# Side-chain swaps in an antibody Fv against a Burkholderia OB-fold protein

The target was an OB-fold domain-containing protein from Burkholderia pseudomallei: MAAQSGGGVVYASTTIFPKHGAAYNVALVSLNEGFRMMSTIVTDSADALAPGTPVQVDFDETDGMPRVIFRPLS

The starting Fv, numbered sequentially along each chain, was: VH: EVQLVESGGGLVQPGGSLRLSCAASGFTDDNYLTNWVRQAPGKGLEWVGFILSFTDGGTTEYSTSVKGRFTISRDNSKNTLYLQMNSLRAEDTAVYYCARIDLVTQGRFWGQGTLVTVSS VL: DIQMTQSPSSLSASVGDRVTITCRASSSVFRLHWYQQKPGKAPKLLIYDRSNLQSGVPSRFSGSGSGTDYTLTISSLQPEDFATYYCQQSWLIPHTFGQGTKLEIK

Predicted structure:
């Protein structure tokens, strides 16, 4: 089952600079269960995007739709 | 406005190697996820792998069926991606597409495909 | 790996019909896409992230579902809709496709 614990570490990330709107990232997260998935890390800190940073699954809403994100544990 | 052109397909014997190219034109930014997708004759689509991020050569991921045998890489010029295929098997016979996902708009751009035939 | 199983594998339908194609994942996925492919052509994206209609795709196409069960619906079939349809999950790596559903004219 994907993301059962909801925990993982950043494997890799890249920052996206849209023409309009705030920059965001696309990240690969290595889940504690041994799977890898693509998501986004919601953080104010570029240091939190470094490989190995512990993260936890969360949800936010975009236009009333929940989307899966990750947040740094620290 | 991106155009993608695959090349390098052909006939190769089992155990051989082949390098496919995906030439991109019309775009210079790095907001793309580039996938290789293959389709065996008369069969469905199969995801092969992707490369993410062009700024540092990119991070790659692969399907279980090709991991350890195929490598996706990028030319430093940023306009060409490669699929290096080693230890080829008959089941690798397929049309190989490169496909870019615009990470901002979610648009998809596909090349025309290149045929790889692995046969004795 | 998450296996994606489409149903039916093929179907015949008439212009004007409502057509439903299903995609079942072997475990929960939250990002699922639908593609159309005509013979000799590269695939074309129809629906991304479960239910978002891609720009330029007619509104008769819609996607729905969650968890393991997803549906592509064509509300009134048109002659240009005869094609093969694929689902793909992009939740876990590897980003697997379904085996396809061929839609033929009756």
């Amino acid at each position: 089952m994907a993301a059962q614990s909801g925990g993982g570490v950043v494997y890799a990330s890249t920052t996206i600079f849209p023409k309009h709107g705030a920059a965001y990232n696309v990240a690969l997260v290595s889940l504690n269960e041994g799977f890898r998935m693509m998501s986004t890390i919601v953080t104010d800190s570029a240091d939190a995007l470094a490989p190995g940073t512990p993260v936890q699954v969360d949800f936010d809403e975009t236009d009333g739709m929940p989307r899966v994100i990750f947040r740094p544990l620290s | 406005e991106v155009q993608l052109v695959e090349s390098g397909g052909g006939l190769v014997q089992p155990g051989g190697s082949l390098r496919l190219s995906c030439a991109a034109s019309g775009f210079t930014d790095d907001n793309y996820l580039t996938n290789w997708v293959r389709q065996a004759p008369g069969k469905g689509l199969e995801w092969v792998g992707f490369i993410l991020s062009f700024t540092d050569g990119g991070t790659t991921e692969y399907s279980t069926s090709v991991k350890g045998r195929f490598t996706i890489s990028r030319d430093n010029s940023k306009n060409t991606l490669y699929l290096q295929m080693n230890s080829l098997r008959a089941e690798d016979t397929a049309v190989y597409y490169c496909a870019r996902i615009d990470l901002v708009t979610q648009g998809r751009f596909w090349g025309q495909g290149t045929l790889v035939t692995v046969s004795s | 790996d998450i296996q994606m199983t489409q149903s039916p594998s093929s179907l015949s339908a008439s212009v004007g019909d409502r057509v439903t194609i299903t995609c079942r994942a072997s475990s929960s996925v939250f990002r699922l896409h639908w593609y159309q492919q005509k013979p000799g052509k590269a695939p074309k994206l129809l629906i991304y992230d479960r239910s978002n209609l891609q720009s330029g795709v007619p509104s008769r196409f819609s996607g729905s579902g969650s968890g393991t069960d997803y549906t592509l619906t064509i509300s009134s079939l048109q002659p240009e809709d005869f094609a093969t349809y694929y689902c793909q999950q992009s939740w876990l790596i590897p980003h697997t496709f379904g085996q396809g559903t061929k839609l033929e004219i009756k």

Every structure and outcome here came from prediction, and no affinity was measured.

## Step 1: heavy p.Leu103Phe, light p.Phe30Tyr/p.Leu92Ile

Heavy Leu103 (CDR-H3) lay against target Ile16 and Val26, light Leu92 (CDR-L3) met target Phe35 and Met37, and light Phe30 (CDR-L1) had no steady partner. Together, the swaps appeared to disfavor predicted binding. The pose shifted: heavy Phe103 added target Met38, but light Ile92 lost Met37, heavy Val104 left Pro18, and light Tyr30 only grazed Val68.

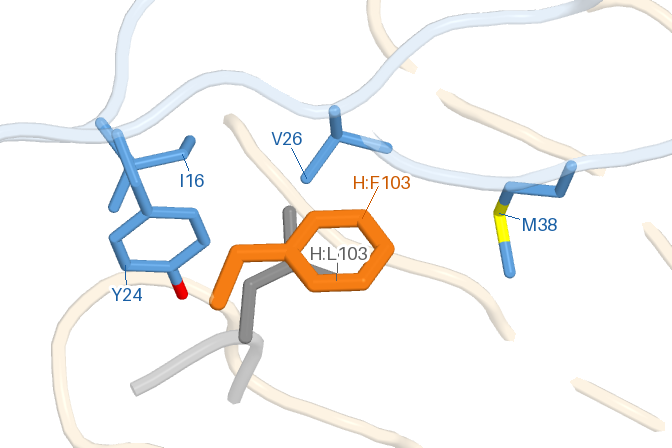
Heavy p.Leu103Phe near target Ile16, Tyr24, Val26 and Met38, with the old side chain gray, the new orange and the target blue. These views use one predicted model apiece and draw its polar contacts as dashes; the text counts only contacts that most of the models share.

## Step 2: heavy p.Leu103Phe, light p.Leu92Ile

The same two leucines, on target Ile16/Val26 and Phe35/Met37, were replaced without touching light Phe30. The predicted outcome was a steep decline. No reliable pose emerged, suggesting that light Tyr30 had cushioned this pair in step 1.

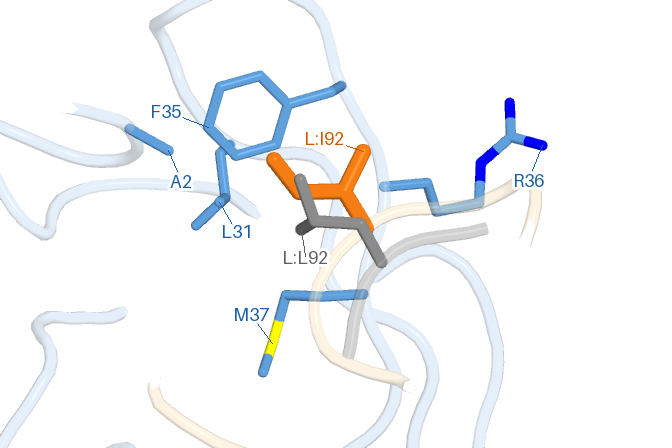
Light p.Leu92Ile near target Phe35, Arg36 and Met37.

## Step 3: heavy p.Ser53Asp, light p.Leu92Tyr/p.Ile93Tyr

Heavy Ser53 (CDR-H2) brushed target Thr14. Beside light Leu92, light Ile93 lay against target Arg36, paired backbone to backbone. The swaps greatly weakened predicted binding. The complex could not be placed with confidence; two adjacent tyrosines may have crowded the paired backbones.

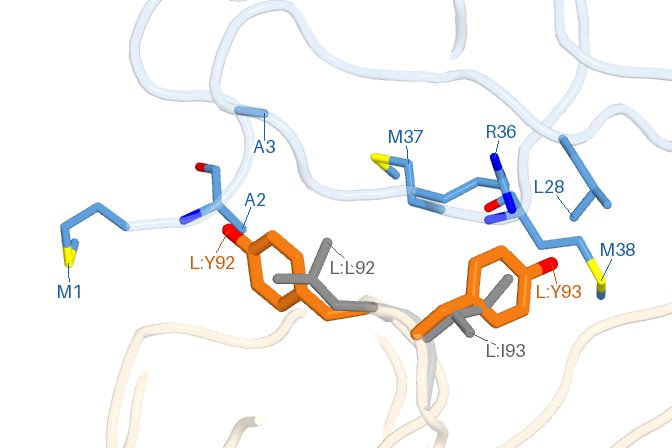
Light p.Leu92Tyr/p.Ile93Tyr laid onto the parent's pose, near target Leu28, Arg36, Met37 and Met38.

## Step 4: light p.Trp91Gln/p.Leu92Ile

Light Trp91 covered target Met37 and Val68, next to light Leu92 on Phe35 and Met37. The pair appeared to disfavor binding in the model. Light Gln91 gained a backbone hydrogen bond with target Met38 but lost Val68, and light Arg31 lost its own bond to Met38. Glutamine was probably too polar for this greasy patch.

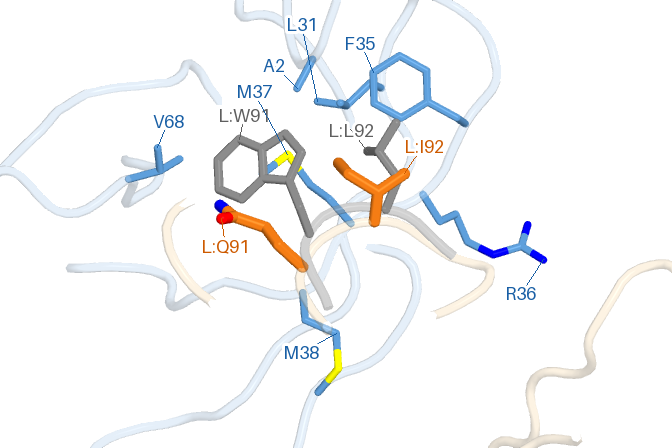
Light p.Trp91Gln/p.Leu92Ile near target Phe35, Met37, Met38 and Val68.

## Step 5: heavy p.Leu103Phe, light p.Phe30Tyr/p.Trp91Leu

Again, heavy Leu103 touched target Ile16 and Val26, light Trp91 covered Met37 and Val68, and light Phe30 was idle. The predicted outcome was an improvement, and this became the parent sequence.

In a shifted pose, light Leu91 kept both contacts and bonded backbone to backbone with target Met38. Light Tyr30 settled on target Phe59 and Val68, while heavy Phe103 kept its partners. A smaller, still hydrophobic residue at light 91 plausibly let the loop sit closer, though no swap was tested alone.

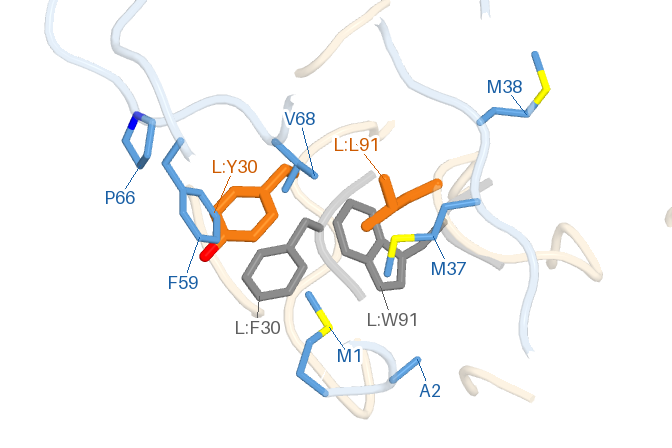
Light p.Phe30Tyr/p.Trp91Leu near target Met37, Met38, Phe59 and Val68.

## Step 6: heavy p.Phe50Lys, light p.Arg50Asn

Heavy Phe50 (CDR-H2) rested on target Met38, and light Arg50 (CDR-L2) on Met65. The swaps sharply weakened predicted binding. No dependable pose remained, perhaps because lysine brought a charge into a hydrophobic contact while asparagine lacked arginine's reach.

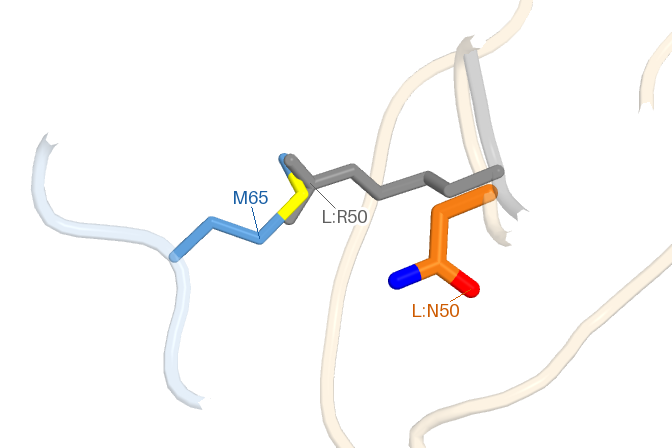
Light p.Arg50Asn beside target Met65.

## Step 7: heavy p.Phe50Leu/p.Phe103Met, light p.Tyr30Trp

These three aromatics touched target Met38, Ile16/Val26 and Phe59/Val68, respectively. Replacing them appeared to disfavor modelled binding. Both new heavy residues kept their partners, but the pose moved, light Trp30 lost target Phe59 and heavy Phe54 left Ser13 and Val26. Preserving hydrophobicity apparently did not preserve the fit.

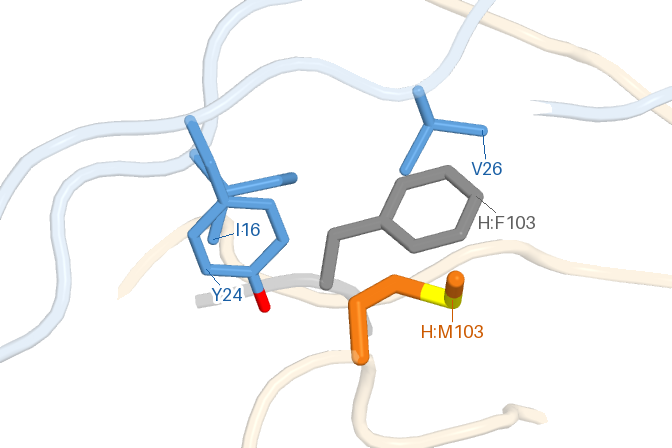
Heavy p.Phe103Met near target Ile16, Tyr24 and Val26.

## Step 8: heavy p.Thr59Arg/p.Phe103Leu, light p.Leu92Asn

Heavy Thr59 (CDR-H2) met target Tyr11, heavy Phe103 met Ile16 and Val26, and light Leu92 met Ala2, Phe35 and Met37. The predicted outcome was a large decline, with no trustworthy pose. Leucine had served at heavy 103 before, making the new arginine and asparagine likelier causes.

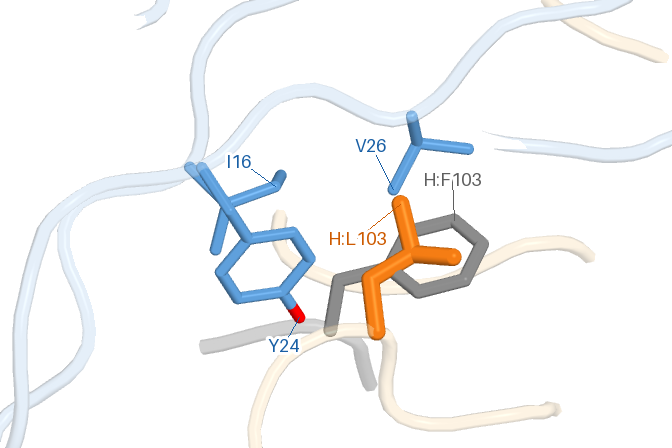
Heavy p.Phe103Leu laid onto the parent's pose, near target Ile16, Tyr24 and Val26.

## Step 9: heavy p.Asp56Asn, light p.Arg31Thr

Heavy Asp56 (CDR-H2) had no lasting contact, whereas light Arg31 (CDR-L1) lay against target Met38 and hydrogen-bonded to its backbone. The swaps strengthened predicted binding and were carried forward. Neither new residue steadily touched the target, although heavy Leu33 regained Met38. The contacts did not really explain the gain.

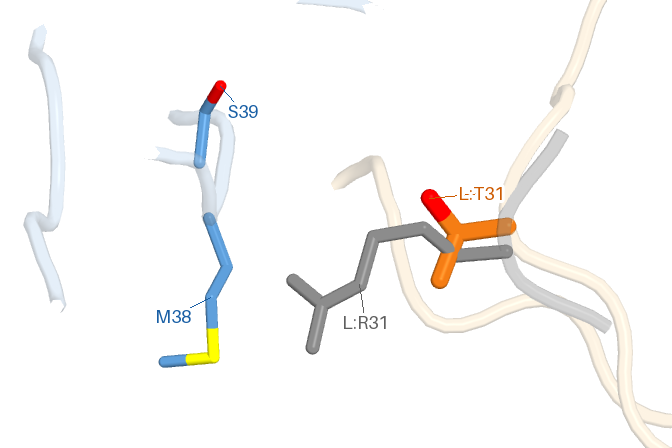
Light p.Arg31Thr near target Met38 and Ser39.

## Step 10: heavy p.Gln106Phe, light p.Arg50Ser

Heavy Gln106 (CDR-H3) skimmed target Tyr24; light Arg50 lay along Met65 and bonded to the Pro66 backbone. The pair appeared to disfavor predicted binding. Heavy Phe106 picked up target Pro18 and Tyr24, but light Ser50 scarcely reached Met65 and lost the bond, which may have cost more.

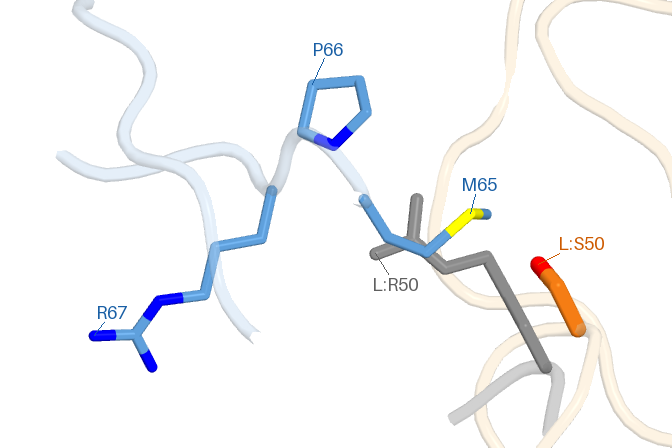
Light p.Arg50Ser near target Met65, Pro66 and Arg67.

## Step 11: heavy p.Asn31Val, light p.Leu92Asn

Heavy Asn31 (CDR-H1) touched target Ile16, and light Leu92 bridged Phe35 and Met37. The computed outcome was a large decline. Heavy Val31 kept its contact, but light Asn92 lost target Phe35. With step 8, this suggested that the site wanted an apolar partner.

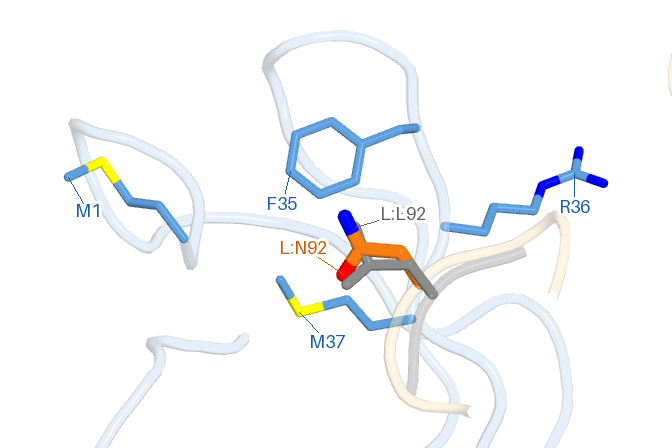
Light p.Leu92Asn near target Phe35, Arg36 and Met37.

## Step 12: heavy p.Thr59Tyr/p.Phe103Ile, light p.Ile93Leu

Heavy Thr59 touched target Tyr11, heavy Phe103 touched Ile16 and Val26, and light Ile93 touched Leu28 and Arg36. The swaps weakened predicted binding. Heavy Tyr59 added target Ala12, Leu28 and a hydrogen bond to Arg36. However, heavy Ile103 lost Ile16, light Leu93 lost Leu28 and heavy Phe54 was dislodged, so the tyrosine's gains apparently did not compensate.

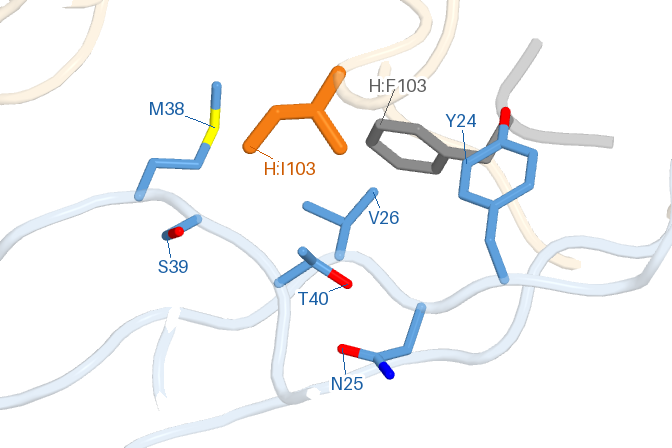
Heavy p.Phe103Ile near target Tyr24, Val26 and Met38, with the old binder laid onto the new pose.

## Step 13: light p.Tyr30Trp/p.Ser90Ala

Light Tyr30 rested on target Phe59 and Val68, and light Ser90 (CDR-L3) grazed Met38. Together, the swaps appeared to disfavor binding in the model. Both positions kept their contacts, while light Ile93 lost target Leu28. The cause was unclear, though tryptophan had also accompanied the decline in step 7.

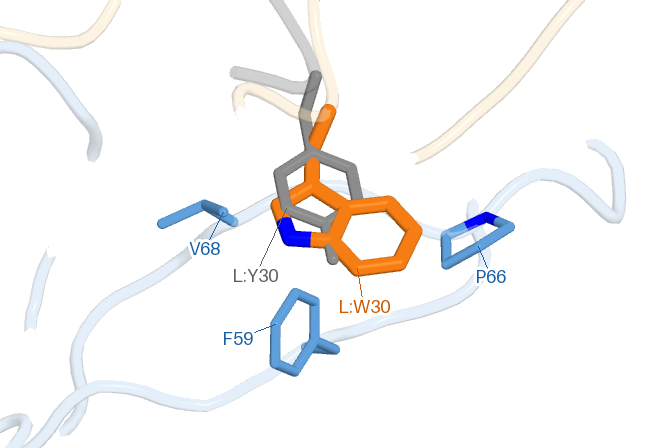
Light p.Tyr30Trp near target Phe59, Pro66 and Val68.

## Step 14: heavy p.Gln106Glu, light p.Leu92Ile

Heavy Gln106 lay just within reach of target Tyr24, and light Leu92 sat on Phe35 and Met37. The predicted outcome was an improvement, giving a new parent sequence.

Light Ile92 kept both partners, and heavy Glu106 brushed target Pro18 and His20. Neighbors rearranged, with light His95 gaining target Met38 and heavy Leu52 replacing heavy Phe54 on Val26. Light Ile92 had appeared in three declines, so either its effect depended on context or the glutamate supplied the gain.

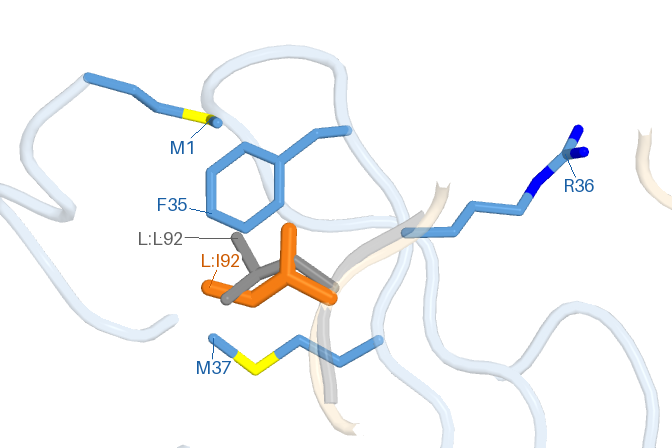
Light p.Leu92Ile near target Met1, Phe35, Arg36 and Met37.

## Step 15: heavy p.Phe103Ile, light p.Ser51Asn

Heavy Phe103 covered target Ile16 and Val26, while light Ser51 (CDR-L2) grazed Met65. The swaps left predicted binding essentially unchanged and were not kept. Heavy Ile103 traded target Ile16 for Tyr24, and light Asn51 met Met65 more fully, perhaps offsetting heavy Val104's lost backbone bond with Lys19.

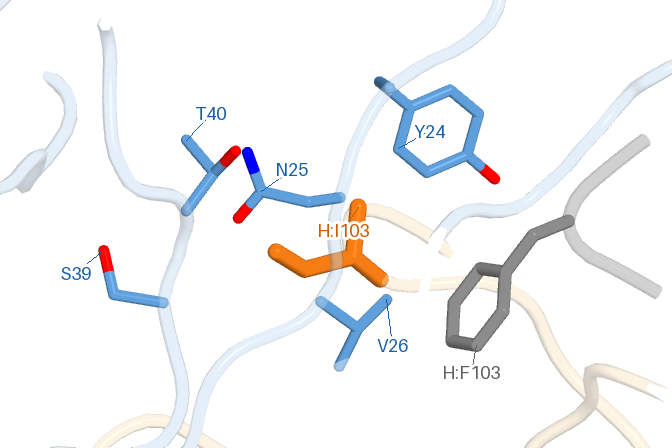
Heavy p.Phe103Ile near target Tyr24, Val26 and Thr40, with the old binder laid onto the new pose.

## Step 16: heavy p.Phe103Arg, light p.Ser51Arg

The same residues, facing target Ile16/Val26 and Met65, became arginines. The pair appeared binding-neutral in the prediction, and the parent sequence stayed. The pose shifted, with heavy Arg103 lying along target Tyr24 and hydrogen-bonding to its backbone and to Thr40, while light Arg51 met Met65. These contacts seemed to replace the lost hydrophobic ones.

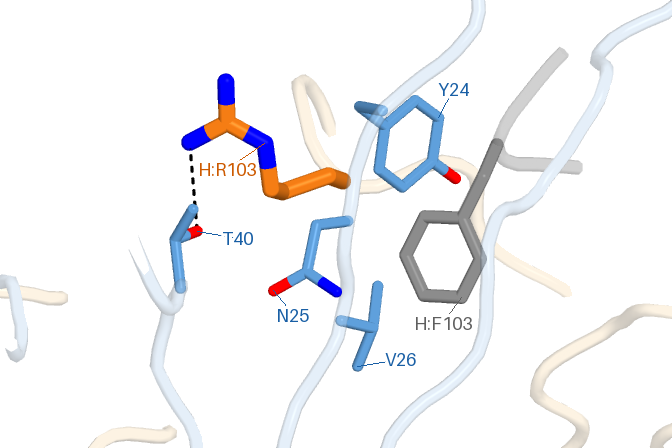
Heavy p.Phe103Arg near target Tyr24, Val26 and Thr40, with the old binder laid onto the new pose.

## What the target favored

The best design came from step 14 and carried heavy p.Asp56Asn/p.Leu103Phe/p.Gln106Glu and light p.Phe30Tyr/p.Arg31Thr/p.Trp91Leu/p.Leu92Ile. It had a confidently modelled interface and far better predicted binding than the start.

Its sequence was: VH: EVQLVESGGGLVQPGGSLRLSCAASGFTDDNYLTNWVRQAPGKGLEWVGFILSFTNGGTTEYSTSVKGRFTISRDNSKNTLYLQMNSLRAEDTAVYYCARIDFVTEGRFWGQGTLVTVSS VL: DIQMTQSPSSLSASVGDRVTITCRASSSVYTLHWYQQKPGKAPKLLIYDRSNLQSGVPSRFSGSGSGTDYTLTISSLQPEDFATYYCQQSLIIPHTFGQGTKLEIK

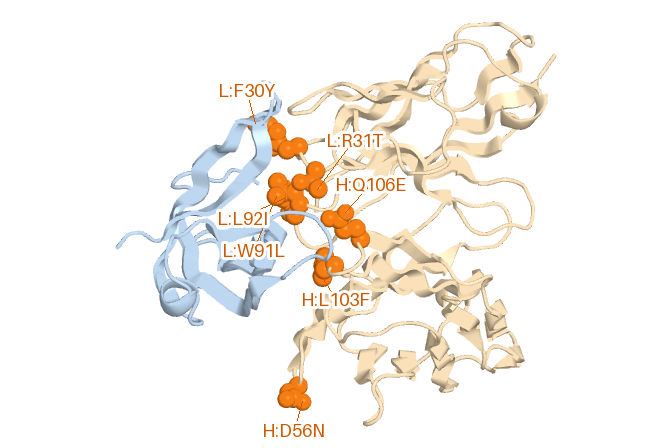
The final complex, with the target pale blue, the binder pale orange and side chains that differ from the start as orange spheres.

The predictions favored moderately sized hydrophobic side chains along the target's Phe35–Met38 strand: leucine at light 91, leucine or isoleucine at light 92, and isoleucine at light 93, with backbone hydrogen bonds to target Arg36 and Met38. Alongside, they favored tyrosine at light 30 over target Phe59 and Val68, and a long arginine at light 50 reaching Met65 and Pro66.

Heavy Leu33, Phe50, Leu52 and Phe103 covered the apolar surface of target Ile16, Val26, Leu28 and Met38, while framework heavy Glu61 formed a salt bridge with Arg36. Heavy 103 was adaptable, accepting isoleucine or arginine when light 51 also changed.

Although the swaps always came in combination, the predictions argued against glutamine at light 91, asparagine at light 92, paired tyrosines at light 92 and 93, tryptophan at light 30, shortening light Arg50, and positive charges at heavy 50 or 59.